An alanine in a short helix lies at the heart of this site on the iron import ATP-binding/permease protein IrtA of Actinomycetes. Several nanobody side chains gather around it, and the loop that follows offers its backbone for hydrogen bonding. Everything said here about structures and binding comes from computed predictions, not from measurement.

The target sequence is: MVESTKTKSRGWQGAVLKLLGADDYELTVTSNEKVTDEYIRLGFTGGGLLTDRPVHPTMWVRIWFENKHGKLHQRAYTLVDPDPSDDSFYLEFAIHDGAATRWALSAEPGDTISSTFMGSKFAIPEPAPKGWLIAGDAAALPALNSLLDAISASTDPSVPATVWFEYAHESDKALPLRLRDQDTINWVKRDRDGDALIEAVQGAAFDATGHFGWVALDMKATRAVSGSFKNDYKLGKTGVKAQAYWRANAPES

The starting nanobody, a 125-residue VHH, is: QVQLVETGGGLVQAGGSLRLSCAASGRTLGNYIIAWFRQAPGTEREFVALIRSSGYELYADSVKGRFVISRDNDKNMAYLQMNSLKSEDTAIYYCGAESRRSYRLLTSPEAYAYWGQGTQVTVSS

Structure prediction before any mutation:
Amino acid sequence: MVESTKTKSRGWQGAVLKLLGADDYELTVTSNEKVTDEYIRLGFTGGGLLTDRPVHPTMWVRIWFENKHGKLHQRAYTLVDPDPSDDSFYLEFAIHDGAATRWALSAEPGDTISSTFMGSKFAIPEPAPKGWLIAGDAAALPALNSLLDAISASTDPSVPATVWFEYAHESDKALPLRLRDQDTINWVKRDRDGDALIEAVQGAAFDATGHFGWVALDMKATRAVSGSFKNDYKLGKTGVKAQAYWRANAPES
Amino acid sequence: QVQLVETGGGLVQAGGSLRLSCAASGRTLGNYIIAWFRQAPGTEREFVALIRSSGYELYADSVKGRFVISRDNDKNMAYLQMNSLKSEDTAIYYCGAESRRSYRLLTSPEAYAYWGQGTQVTVSS
């Protein structure tokens, strides 16, 4: 990306975001580290983002990437280790075929990219839940870690989390998932288009009244696991936060 | 800061067993990821096994089923039980530690800030 070529329109999506009170920030790359062949970590300064906005659990930004057809598309990324004192943070990318991965693989210190911030309403429930039921994958690892850090900083940090992590590559098992002493991890290899994880969650169901569920997977698995947490685990409609992070077999966005 | 000292190395016949110990001081290991790496002459330090703060264990394929990592947070100790030893297991074994907030790949030695001095394991045929 060079300074003279960034004039692409964001279309109606950008206009809607501005009407909803979103602000734009130009992020500057400060580092690029390959964590695995399938996972990378880029450092950034926020162009004023963390000067303007307070840090909160699972805080995220929309990043505008140019796809292979020259059109801008946005993807949301959770801030990793945000530091308001120097307006710095990291973004982490699970590698798969797409515009975000292509950009992230070649990004160098000094490169810039446009972002939009709206803020999030998610907060750790009060009073503290009796336990957490969490399902995620490498695409959601930054949000998962931000959540685990927030639980550790909450009013009852001793509350255990049961985590299902769906992995695609054996190297994912060595990713730095920030599990605590009291946490349990269930590694599930992605199989049958996500059915293996869905079945693992459904098969482990118990009366988890008073627990809180958090789900960040592909669209199919997010819907199914969220439903299982609500119904099979007895969390109910208000006891689960669910957000699909990606959709299998979707056209490139 | 954390100081680590490995013990339990030595000479053993192929097919035998050894138990390595990693004693920590300075800070408790409760919030740390503990890993064992090994280095044979002329090679780079390679991953053997790790145990996460939660107690989850991960092993290199070459040692799966033969080695067992464990930790005793009350004694500030970690262990590597090595069974069915082979000549290719001959190496200096290092204990490494890093906080659960690490951002690096945990099978990479770069993920670990604290290291012991190592203990030699020699497997004779």

Residues are numbered sequentially along each chain, not by an antibody scheme. Each candidate is made from, and compared with, the best design so far, called the parent.

The first candidate carries S53L in CDR2, where the serine only grazes the target's L179, R180 and D181. The substitution is expected to enhance affinity greatly. The leucine rests against R180 and D181, probably because it is long enough to reach the hydrocarbon portions of these charged residues. This candidate becomes the parent.

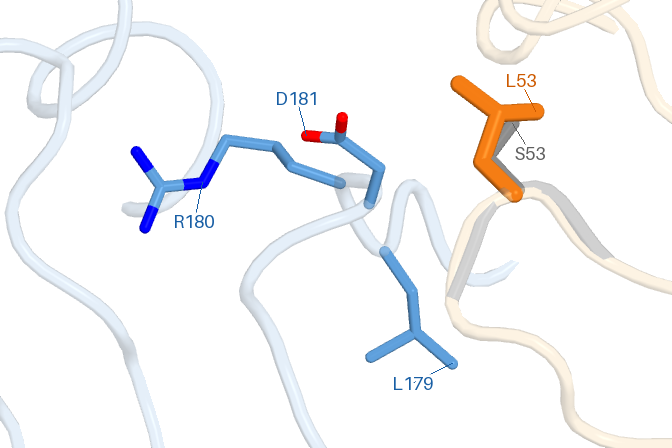
S53L near the target's L179, R180 and D181, with the old side chain gray, the new one orange and target residues blue. In every panel, a dashed line is a polar contact in that particular model; only those that persist from model to model count as bonds in the text.

In CDR3, R104T replaces an arginine that forms a salt bridge with the target's E33. The modelled interface deteriorates sharply, and no reliable binding pose emerges. Threonine is short and neutral, so loss of the ion pair is the likely cause. R104 stays.

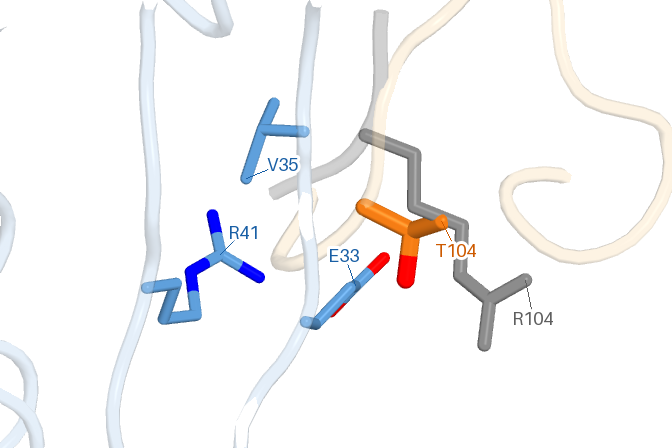
R104T with the target's E33, V35 and R41.

Y56F removes the hydroxyl from a CDR2 tyrosine that lies against the target's I185 and W187. The predicted effect is strongly negative, leaving the nanobody without a dependable placement. Phenylalanine could in principle make the same nonpolar contacts, so these do not explain the result. The hydroxyl appears to matter, and the tyrosine is kept.

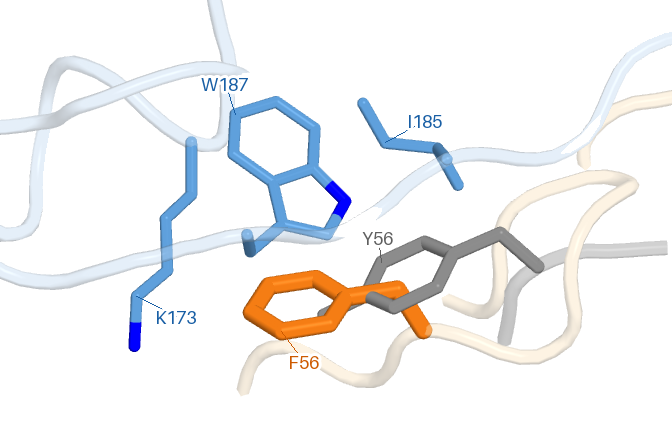
Y56F with the target's K173, I185 and W187.

R52W exchanges a CDR2 arginine that hydrogen-bonds to the target backbone at K173, L175 and L177. This candidate is expected to be a far weaker binder, and its pose is uncertain. Arginine can donate hydrogen bonds to several carbonyls at once, which a rigid indole with a single donor probably cannot imitate. The parent stands.

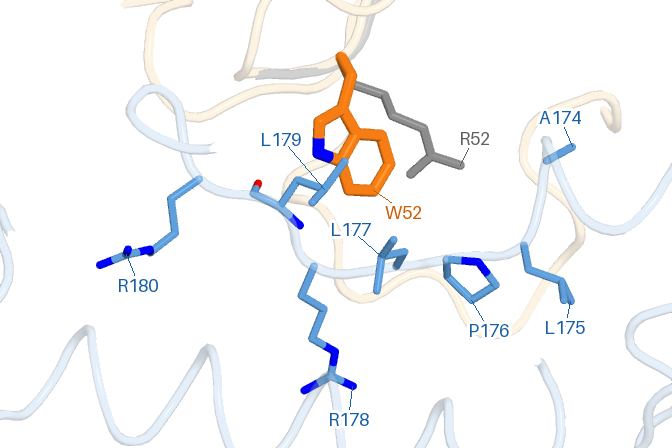
R52W laid onto the parent's pose, beside target residues A174 to R180.

S54D puts a negative charge on a CDR2 position where serine touches the target's L179. The modelled interface deteriorates severely, with no convincing complex, and the substitution is dropped. A carboxylate may be poorly solvated against the leucine and repelled by the target's nearby D181 and D183.

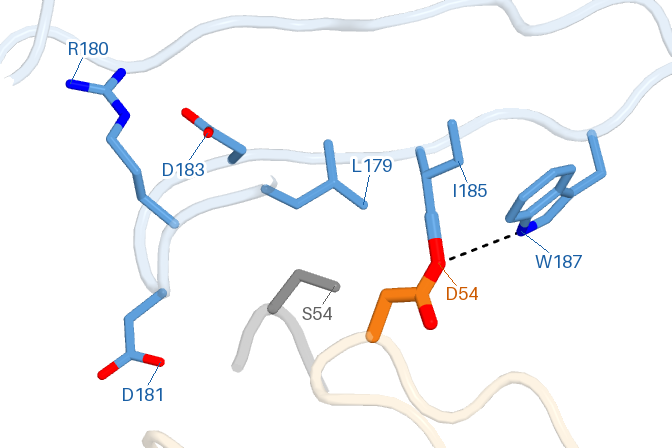
S54D with the target's L179, D181, D183 and I185.

S54K gives the same serine, next to L179, the opposite charge. It is expected to reduce affinity greatly and is likewise dropped. Again no pose can be trusted. Acid repulsion cannot account for both results, which suggests that this spot dislikes a charge of either sign, or that lysine is too long.

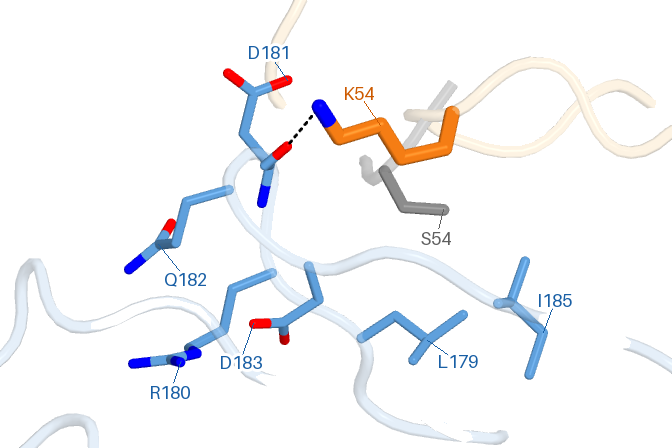
S54K with the target's L179, D181, D183 and I185.

The next candidate combines S54N with L105A, which trims a CDR3 leucine in contact with the target's V35, T36 and A174. The predicted effect is positive, and both substitutions enter the parent. N54 keeps the L179 contact, reaches D181 and hydrogen-bonds to the backbone of D183. A105 touches only V35, and the binder's L53 loses R180. A neutral amide plausibly suits this loop by adding a hydrogen bond without a charge, but the gain cannot be assigned to either substitution alone.

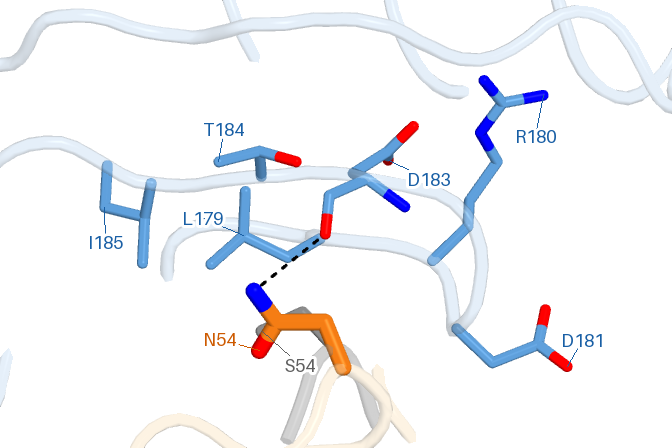
S54N with the target's L179, D181 and D183.

L58D alters a CDR2 leucine that leans on the target's K173 and A174. The candidate is expected to be a weaker binder and is set aside. The aspartate makes no lasting contact, despite the neighboring lysine. The leucine probably serves to cover nonpolar surface, on the alanine and along the lysine's carbon chain.

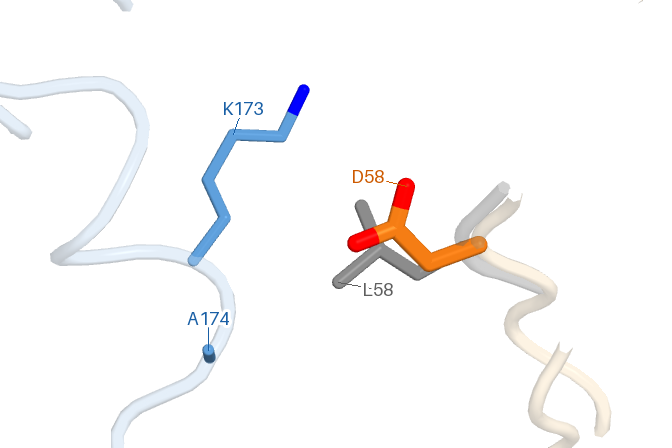
L58D with the target's K173 and A174.

L53D and R104Y are tried together, replacing the leucine that touches the target's D181 and the arginine paired with its E33. The modelled interface deteriorates, so neither is retained. D53 finds no stable partner, Y104 merely brushes R41, A174 and P176, and the nanobody shifts. Its R52 gains contact with W187, and its Y56 with Y167 and K173, but R52 loses its hydrogen bonds to L175 and L177, and N54 leaves L179. Repulsion from D181 and the missing salt bridge may both contribute, though their effects cannot be separated.

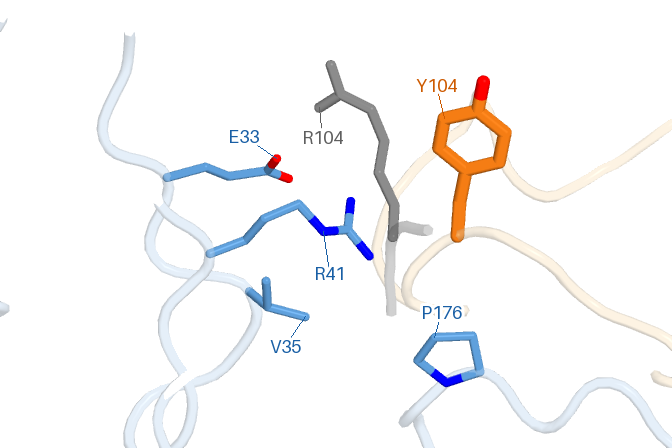
R104Y with the target's E33, V35, R41 and P176.

S102A takes the hydroxyl from a CDR3 serine that only skims the target's P176 and R178. The substitution is expected to enhance affinity and is carried forward. Alanine makes the same faint contacts, while the binder's R100 loses a hydrogen bond to the target's S152. The contacts do not explain the gain; an effect on the shape of CDR3 is one possibility.

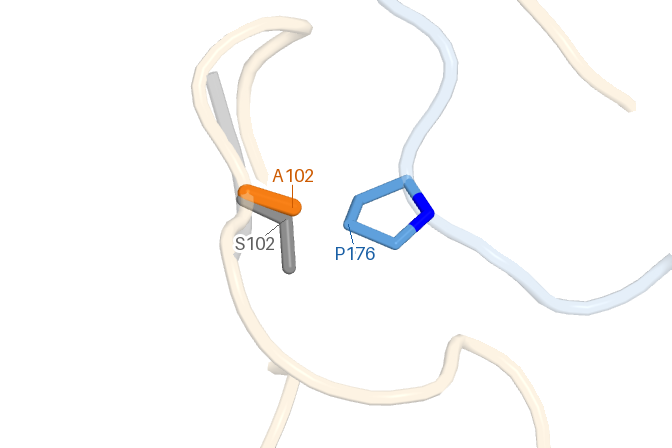
S102A beside the target's P176.

Y103S strips the ring from a CDR3 residue resting on the target's R41. The predicted effect is neutral, and the parent is unchanged. Serine still touches R41, and although the binder's R104 no longer lies as closely against E33, their salt bridge remains. The ring seems to contribute little.

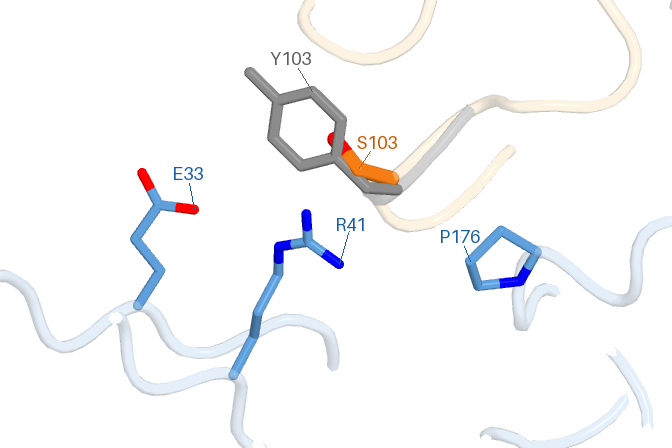
Y103S with the target's E33, R41 and P176.

A105M lengthens the CDR3 side chain that meets the target's V35. The candidate is expected to be a much weaker binder, and A105 remains. No credible pose is found. Leucine was accommodated here earlier, so bulk alone is an incomplete explanation; methionine's longer, unbranched chain may fit poorly.

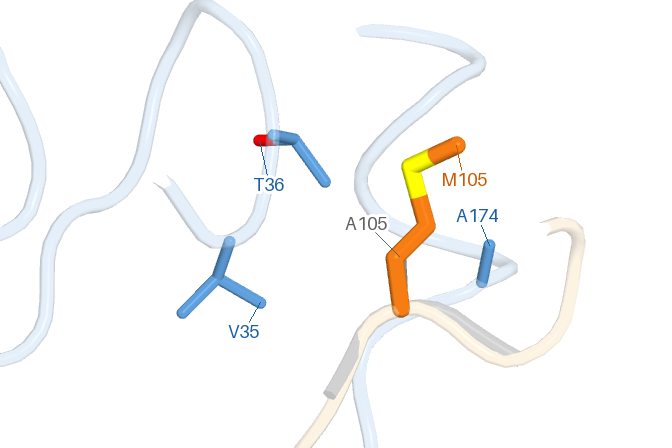
A105M laid onto the parent's pose, with the target's V35, T36 and A174.

A102K places lysine in CDR3 where alanine lightly touches the target's P176 and R178. The predicted effect is strongly negative, with no well-defined complex, and the alanine is kept. Since serine and alanine both fit, lysine may be too large, or its charge unwelcome near the target's R178 and R41.

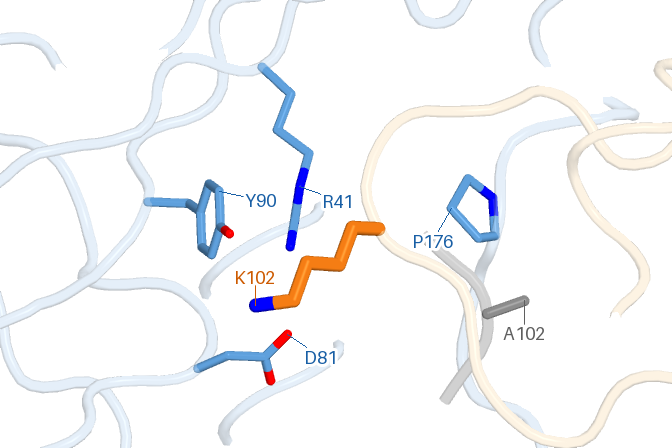
A102K laid onto the parent's pose, with the target's R41, D81, Y90 and P176.

R100D reverses the charge of a CDR3 arginine that, in this parent, forms a salt bridge with the target's D149 and a hydrogen bond to the backbone of R178. It is expected to reduce affinity drastically and is not adopted. The pose becomes unreliable, presumably because aspartate repels D149 and cannot donate the hydrogen bond.

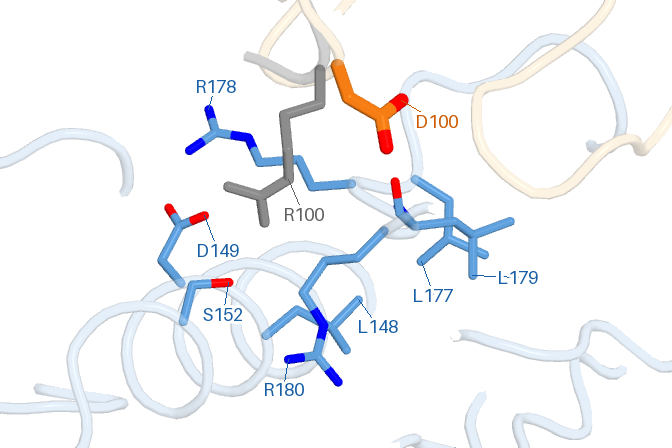
R100D laid onto the parent's pose, with the target's D149, S152 and R178.

The best design overall carries S53L, S54N, S102A and L105A. Its interface is modelled with confidence, and it is expected to bind far more strongly than the starting nanobody.

Its sequence is: QVQLVETGGGLVQAGGSLRLSCAASGRTLGNYIIAWFRQAPGTEREFVALIRLNGYELYADSVKGRFVISRDNDKNMAYLQMNSLKSEDTAIYYCGAESRRAYRALTSPEAYAYWGQGTQVTVSS

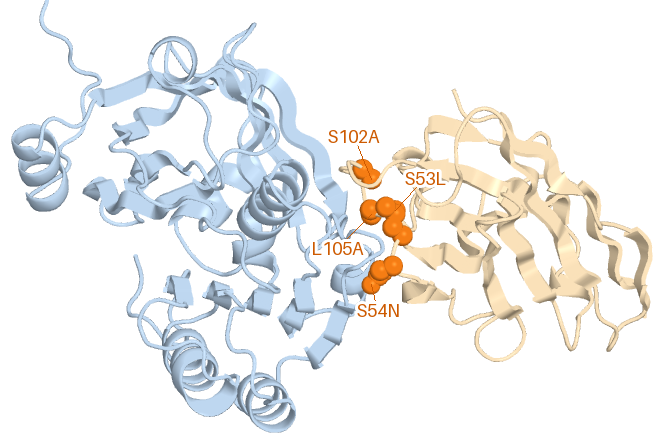
The final complex, with the target pale blue, the binder pale orange and the side chains that differ from the start as orange spheres.

For this target, the predictions favor arginine at binder position 52 to engage the backbone from K173 to L177, at 100 to pair with D149, and at 104 to pair with E33. The binder's R101 also bridges to D81 and D149, and its L106 makes a backbone hydrogen bond to A174, which T107 touches as well, but these three were never varied.

In CDR2, the predictions favor leucine at 53 and 58, an intact tyrosine at 56 against the target's I185 and W187, and a neutral polar residue at 54. In CDR3 they favor alanine at 102 and accept it at 105, while 103 takes tyrosine or serine. They weigh against replacing the tested arginines, and against a charge at 54, aspartate at 58, lysine at 102 and methionine at 105.